Mutating a nanobody against a YchJ-like NTF2-like domain

The target is a bacterial protein containing a YchJ-like middle NTF2-like domain, and the sequence used may cover only that domain. The site spans helices and strands rich in aromatic residues, nearby loops and the C-terminal tail.

Target sequence: MKNCYCSSDRPFADCCQLFLEGKAKPSTAEALMRSRYSAYVTVDVAYLLKTTHPSTRKLHNAETIENWAKSNSWQRLEIISIVDGGEKDKQGIVEFKVFYLDSESKPQIHHERSNFAKELGKWFFVDGKIIEIII

Starting nanobody: QVKLQESGGGLVQPGESLTLSCAVSVRTFRAYNLGWYRQAPGKQREMVASILNPDVIKYLDSVKGRFTVSRDNTKNTVKLQMNSLKPEDTAIYYCNAERLAFSPNKNYWGQGTQVTVSS

Folding the sequences together gives this model.
């Protein structure tokens, strides 16, 4: 029994796998974010598109997502902060870091502050802002 | 602000070569798809060459075998080697960098550099 990719310390079968297989739905923005990270690790593009809000879904390219997810060795998700996004909220913000090795095995950190919205009882990822270091 | 700076354009004769270079002002350069696009007067901008992460390279059919795109992740540059230039290659060439993300990818563009191949 393996622990969930999302770093929750729960078995995958009792955590994100339930969401990826559609046996349960995430009740918070954080739970959705964790499940989407697990979808990148397992290259579940259909789940990523399905959980993206309809207003921004067409801005994503399935081939680009698949290639990027496959090319990286995803190491760890770290939730930095959460603003709203609870079971009774309709909006939430999750700031997170993802640690990975790229296609040349170089350590990378992806840092993003993402917006989530709940519609008809379902949480969706809407959009986000990359926190970039400029040189 | 992410900045892209092209260089290497100019006026050349048919059959000659040019190398275009583009410097990208980010620490996370490895997290970008890179490409070169061109726009001739009265025409739409078209993809000329691209490097999709991790290592998928695509070319416009009419430049295949003559142009080579490459990236240098230590210098944060993408280059376009243009050999056997033809008058039809005359255009403004633009560097493109696409930031890979969990959110929709953002695209950044350079100011462009003119390539003119005399007829």
């Amino acid at each position: 029994m393996k622990n969930c990719y999302c770093s929750s310390d729960r078995p995958f079968a009792d955590c994100c796998q339930l969401f990826l297989e559609g046996k349960a739905k995430p009740s918070t923005a954080e739970a959705l974010m964790r499940s989407r990270y697990s979808a990148y690790v397992t290259v579940d593009v259909a789940y990523l598109l399905k959980t993206t809000h309809p207003s921004t879904r067409k801005l994503h390219n399935a081939e680009t997502i698949e290639n990027w997810a496959k090319s990286n060795s995803w190491q760890r998700l770290e939730i930095i902060s959460i603003v709203d996004g609870g079971e009774k909220d309709k909006q939430g913000i999750v700031e997170f870091k993802v640690f990975y090795l790229d296609s040349e095995s170089k350590p990378q950190i992806h840092h993003e502050r993402s917006n989530f919205a709940k519609e008809l009882g379902k949480w969706f990822f809407v959009d986000g802002k990359i926190i970039e270091i400029i040189i | 602000q992410v900045k892209l700076q092209e260089s290497g354009g100019g006026l050349v004769q048919p059959g000659e070569s040019l190398t275009l270079s583009c410097a990208v002002s980010v620490r996370t350069f490895r997290a970008y798809n890179l490409g070169w696009y061109r726009q001739a007067p009265g025409k739409q901008r078209e993809m000329v060459a691209s490097i999709l992460n991790p290592d998928v390279i695509k070319y416009l059919d009419s430049v295949k075998g003559r142009f080579t795109v490459s990236r240098d992740n230590t210098k944060n540059t993408v280059k376009l080697q243009m050999n056997s230039l033809k008058p039809e290659d005359t255009a403004i060439y633009y560097c493109n960098a696409e930031r890979l993300a969990f959110s929709p990818n953002k695209n950044y563009w350079g100011q462009g550099t003119q390539v003119t191949v005399s007829s």

All structures and binding effects described here are predictions, and none has been measured. Residues are numbered sequentially along each chain, without an antibody numbering scheme. Every mutation is in the binder, and each variant is built on and compared with the current lead, initially the starting nanobody.

1. What happens with Tyr32 to Arg in CDR1 together with Phe102 to Tyr in CDR3? Result: The variant scores far below the current lead. In the lead, Tyr32 hydrogen-bonds to target Glu132, and Phe102 sits in a pocket of target Met33, Tyr37, Tyr40, Trp68, Trp74, Phe96, Val98 and His110. An added hydroxyl may suit this largely nonpolar pocket poorly, but the variant cannot be placed reliably, and neither mutation can be blamed alone.

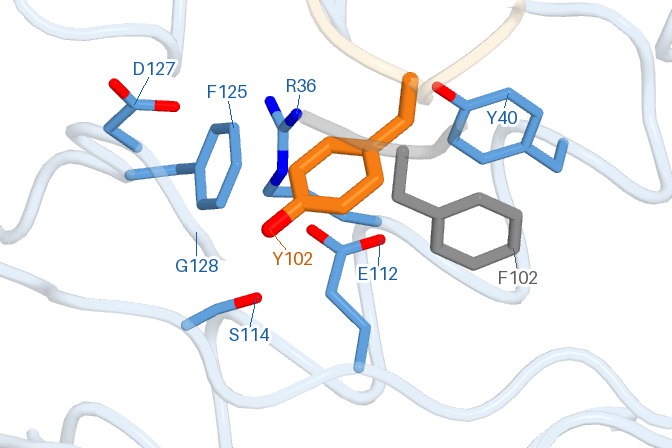
Phe102 to Tyr, overlaid on the earlier pose near target Arg36, Tyr40 and Glu112, with the old side chain gray, the new one orange and target residues blue. Throughout, dashed lines are the polar contacts of just the one model drawn; only those that persist from model to model count as bonds in the text.

2. How does Phe102 to Leu fare? Result: Predicted affinity decreases. Leucine still touches target Tyr40, Trp68, Phe96 and His110, but loses Met33, Tyr37, Trp74, Val98 and the backbone hydrogen bond to Glu112. Being hydrophobic seems insufficient without the size and shape of the phenyl ring.

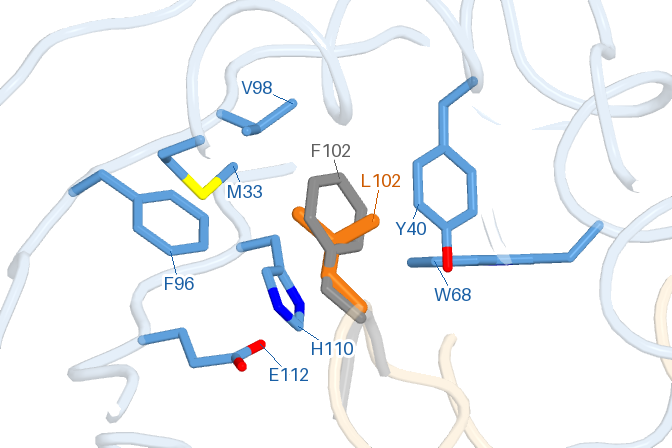
Phe102 to Leu among target Met33, Tyr40, Trp68 and Phe96.

3. What does Arg30 to Lys in CDR1 do? Result: Predicted binding is essentially unchanged, and the lead stays. Lysine keeps the salt bridges to target Asp102 and Glu104 but drops the packing against Lys106 and Gln108, suggesting that this packing adds little.

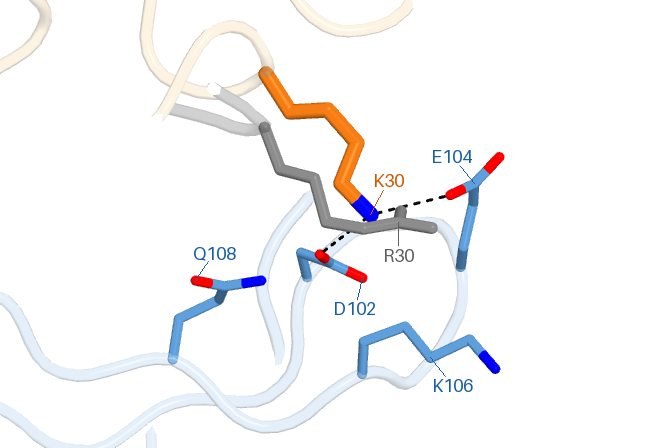
Arg30 to Lys beside target Asp102, Glu104, Lys106 and Gln108.

4. What follows from Ala101 to Tyr in CDR3? Result: Predicted binding is greatly reduced. Alanine rests against target Ile130, whereas tyrosine meets target His60 and makes a backbone hydrogen bond to Tyr40. Binder Phe102 loses target Met33, and binder Ser103 loses a hydrogen bond to target Glu112, so the bulky ring probably unsettles its neighbors.

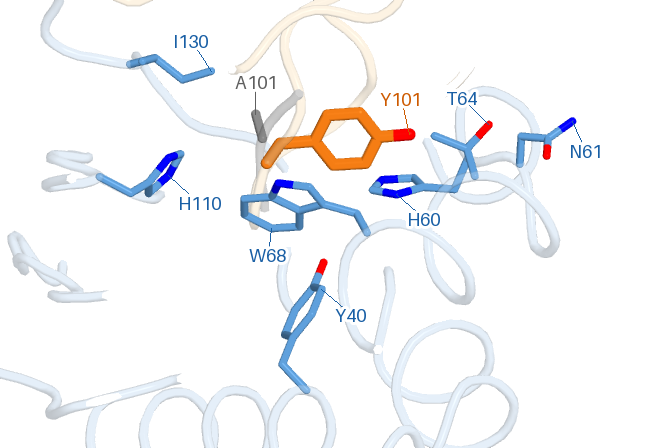
Ala101 to Tyr near target Tyr40, His60 and Ile130.

5. What is the effect of Arg27 to Phe in CDR1? Result: The variant scores about level with the current lead and is not kept. Phenylalanine retains packing on target Ile133 and adds Ile135, but the binder's backbone hydrogen bonds to both disappear. The gain and losses may cancel.

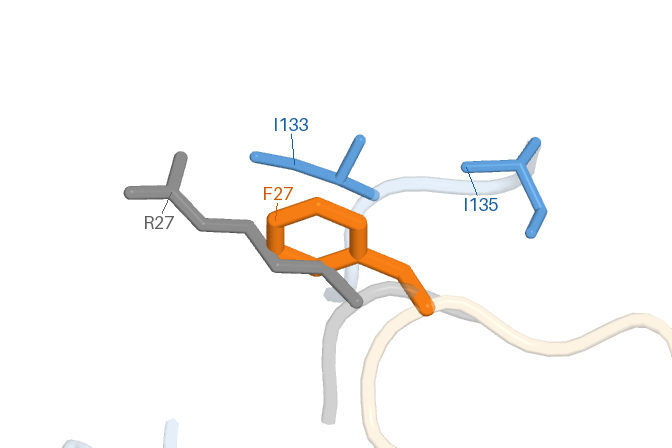
Arg27 to Phe beside target Ile133 and Ile135.

6. How does Tyr32 to Leu compare? Result: Predicted affinity is about the same, so Tyr32 stays. The hydrogen bond to target Glu132 goes and leucine finds no lasting partner, which suggests that the bond is dispensable.

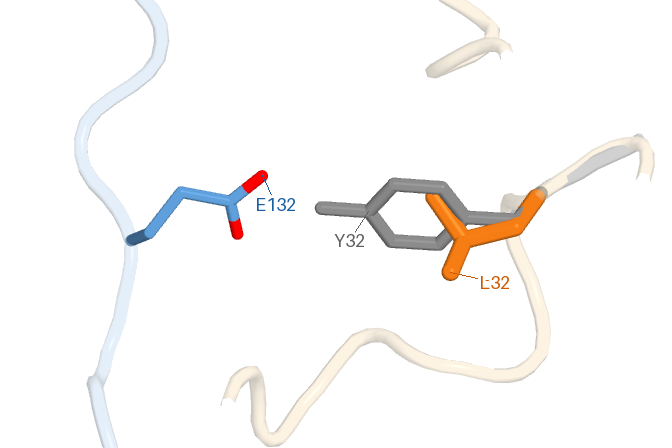
Tyr32 to Leu near target Glu132.

7. What happens with Ser103 to Glu in CDR3? Result: Predicted affinity decreases sharply. Serine hydrogen-bonds to target Glu112 through both backbone and side chain while fitting against Phe125 and Gly128. Glutamate still packs there but loses both bonds and brings its negative charge close to that of target Glu112, making repulsion a likely cause.

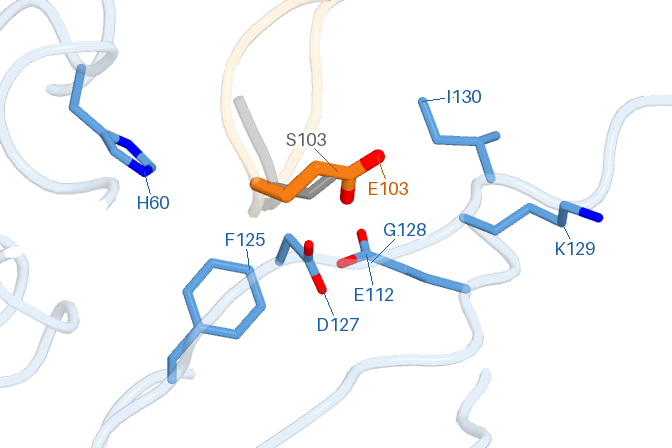
Ser103 to Glu beside target Glu112, Phe125, Gly128 and Ile130.

8. What does Phe102 to His do? Result: The variant scores below the current lead. Histidine hydrogen-bonds to target Arg36 and Glu112 but gives up Met33, Tyr37, Trp74, Phe96 and Val98, and binder Ser103 loses a hydrogen bond to target Glu112. New polar contacts apparently cannot replace the nonpolar packing.

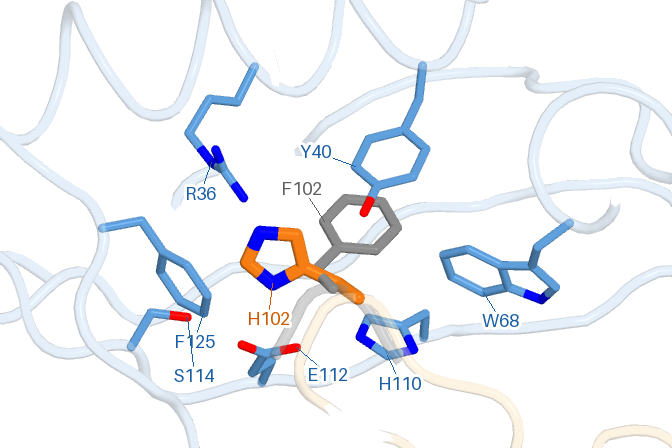
Phe102 to His among target Arg36, Tyr40, Trp68 and Glu112.

9. How does Arg30 to Asn fare? Result: Predicted binding is improved, and this variant becomes the current lead. The salt bridges to target Asp102 and Glu104 give way to a hydrogen bond with Glu104. In CDR2, binder Leu52, Asn53 and Pro54 gain contacts with target Glu63, Asn67 and Ser103, respectively, while hydrogen bonds to the target's tail are lost. A side chain shorter than arginine or lysine may let the binder settle differently.

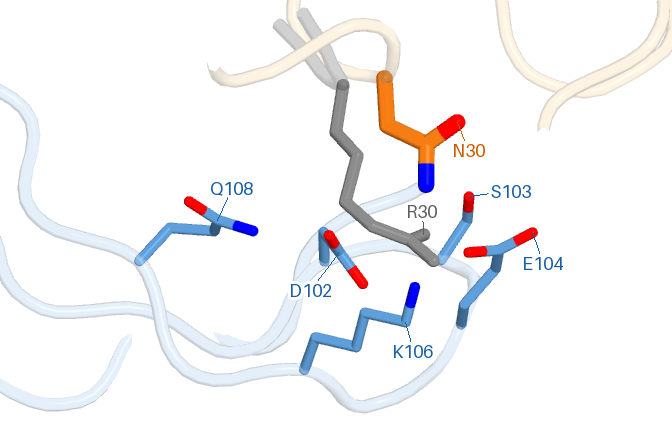
Arg30 to Asn near target Asp102, Ser103 and Glu104.

10. What follows from Asn53 to Arg in CDR2 combined with Phe102 to Ile? Result: The pair scores far below the current lead. Position 53 trades a backbone hydrogen bond to target Asn67 for a hydrogen bond to target Ser103 and a salt bridge with Glu104. Isoleucine stays in the pocket but misses target Tyr37, Trp68 and Trp74. Poorer filling would echo the leucine variant, although the two mutations cannot be separated here.

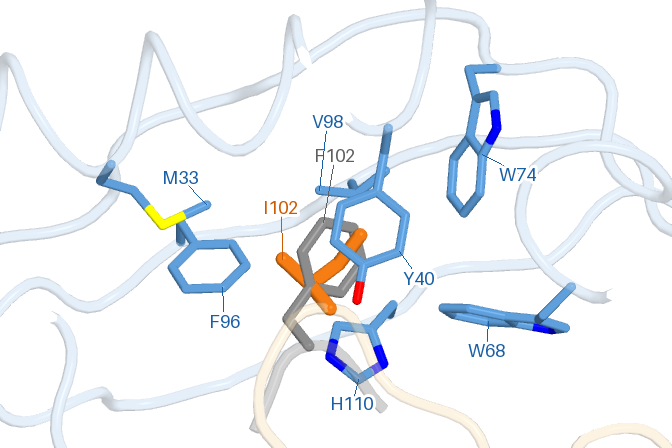
Phe102 to Ile among target Met33, Tyr40, Trp68 and Trp74.

11. What is the effect of Leu52 to Val in CDR2? Result: Predicted binding is reduced. Leucine leans on target Glu63, whereas valine only grazes Asn67, and binder Asn53 loses its backbone hydrogen bond to that residue. Valine may be too short to rest on this helix.

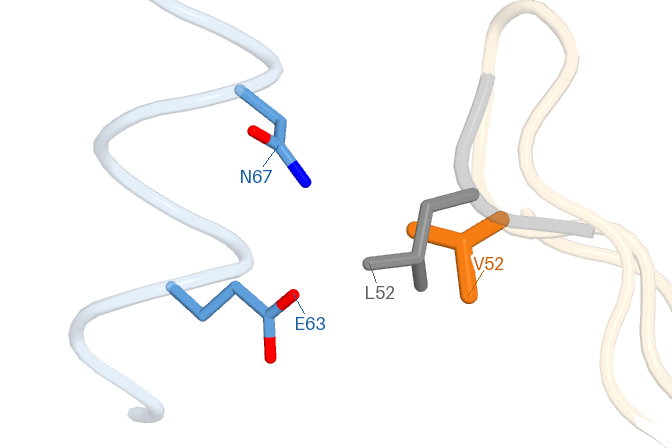
Leu52 to Val near target Glu63 and Asn67.

12. How do Thr28 to Asn in CDR1 and Pro104 to Arg in CDR3 fare together? Result: Predicted affinity increases, and both are carried forward. Threonine hardly reaches target Gln108, while asparagine packs against it and hydrogen-bonds to it and to target Tyr100. Binder Asn30 also gains a hydrogen bond to target Asp102. Arginine keeps proline's contact with target Leu59 but loses His60 and Asp127. The richer CDR1 network may explain the gain, but neither mutation is tested alone.

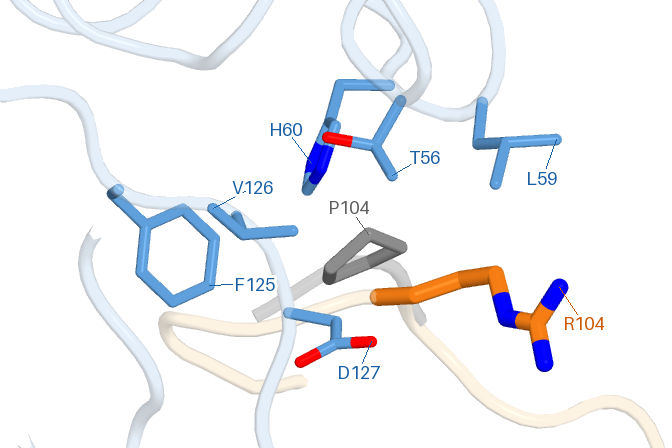
Pro104 to Arg near target Leu59, His60 and Asp127.

13. What does Arg99 to Lys in CDR3 do? Result: It scores below the current lead. Both side chains lie against target Ile130 and form a salt bridge with Glu132. Elsewhere, binder Arg27 loses target Ile133, but the contacts do not clearly explain the decline.

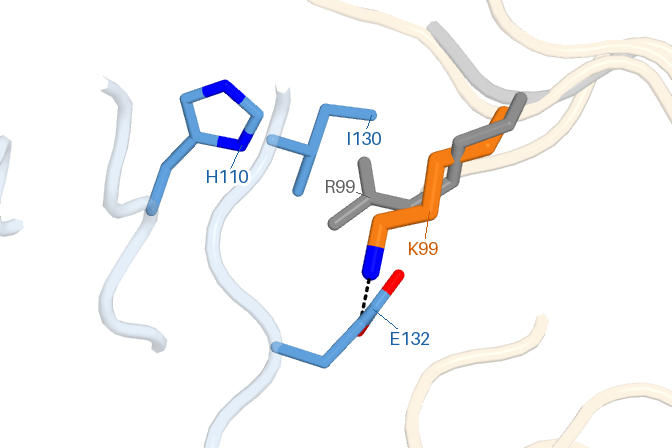
Arg99 to Lys beside target His110, Ile130 and Glu132.

14. What happens with Asn33 to Gln in CDR1? Result: The variant scores above the current lead and replaces it. Either residue only brushes target Thr64. Binder Leu52 and Val56 gain packing on target Asn67, and binder Asn53 on target Ser103, while binder Arg27 and Asn28 shed some contacts. The benefit is probably indirect, perhaps through a closer fit of CDR2.

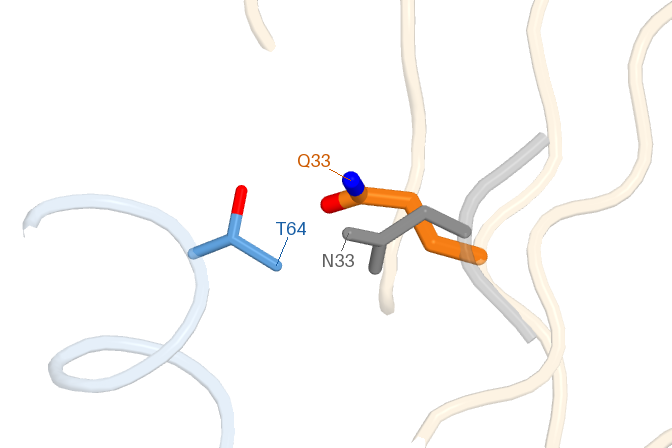
Asn33 to Gln near target Thr64.

15. How does Arg104 to Lys compare? Result: Predicted binding is practically unchanged, and arginine is retained. Both touch target Leu59, presumably through the hydrocarbon stretch that these side chains share.

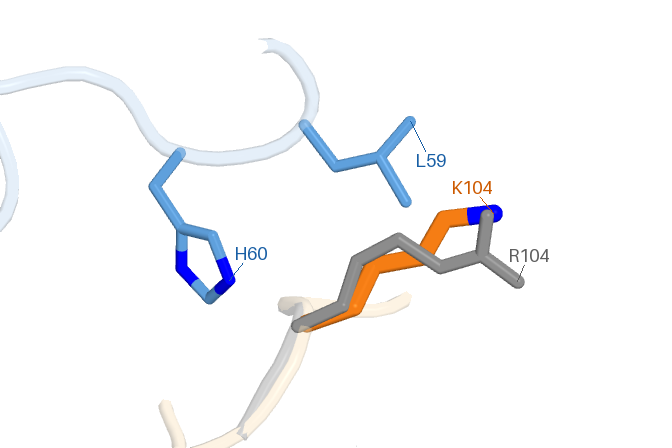
Arg104 to Lys beside target Leu59 and His60.

16. What follows from Leu100 to Arg in CDR3? Result: Predicted affinity decreases. Both residues lie against target Trp68, so the contacts alone give no explanation. Placing a charge at a spot that suits a nonpolar group may carry a cost.

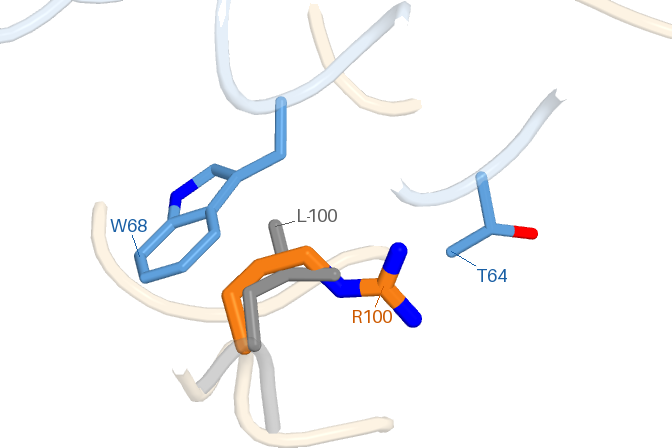
Leu100 to Arg near target Thr64 and Trp68.

17. What is the effect of Asn53 to Lys with Ser103 to Gly? Result: Predicted binding is reduced. Lysine touches target Ser71 but lacks asparagine's hydrogen bond to it and its packing on target Ser103. Glycine keeps the backbone bond to target Glu112 but loses the side-chain bond and the contacts with Phe125 and Gly128. Either mutation, or both, could be responsible.

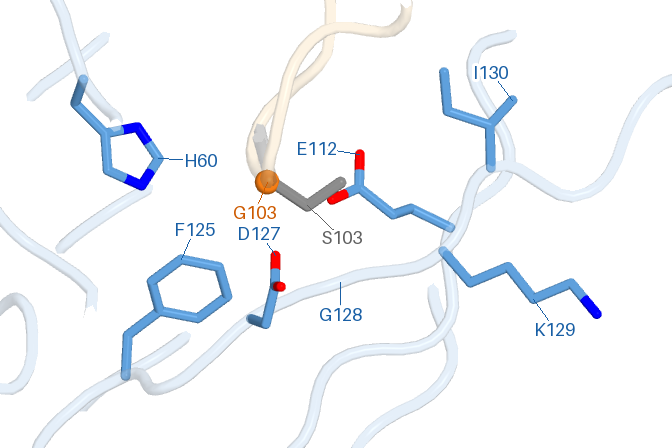
Ser103 to Gly beside target Glu112, Phe125 and Gly128.

The best design overall is variant 14, which carries Thr28 to Asn, Arg30 to Asn, Asn33 to Gln and Pro104 to Arg. It scores far above the starting nanobody, and its interface is predicted with confidence.

Final sequence: QVKLQESGGGLVQPGESLTLSCAVSVRNFNAYQLGWYRQAPGKQREMVASILNPDVIKYLDSVKGRFTVSRDNTKNTVKLQMNSLKPEDTAIYYCNAERLAFSRNKNYWGQGTQVTVSS

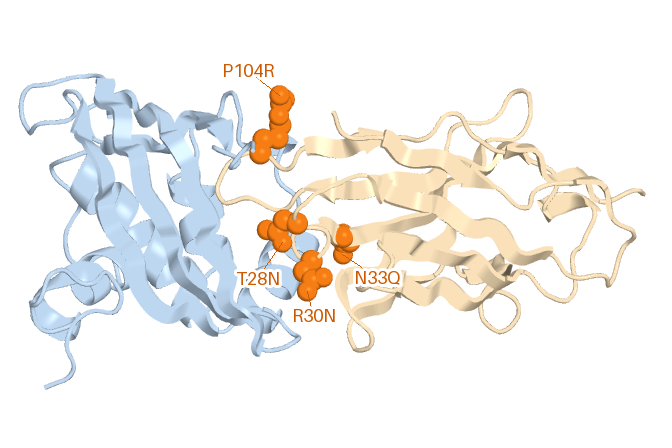
The final complex, with the target pale blue, the binder pale orange and side chains that differ from the start as orange spheres.

The predictions favor a binder anchored by CDR3. Phe102 fills the target's aromatic pocket, a small Ala101 rests on target Ile130, and Ser103 offers a compact hydroxyl to target Glu112. Beside them, nonpolar Leu100 suits target Trp68, and arginine is preferred to lysine at position 99, facing target Glu132.

Around this anchor, the predictions favor neutral amides in CDR1: Asn30 toward target Asp102 and Glu104, Gln33 at the edge, and possibly Asn28 toward target Gln108. In CDR2, Leu52 and Asn53 supply packing and hydrogen bonding along the target helix bearing Asn67 and Ser71. Binder positions 27, 32 and 104 tolerate phenylalanine, leucine and lysine, respectively. The changes to avoid for predicted affinity are a smaller or more polar residue at 102, bulk at 101, negative charge at 103, positive charge at 100 and a shorter side chain at 52.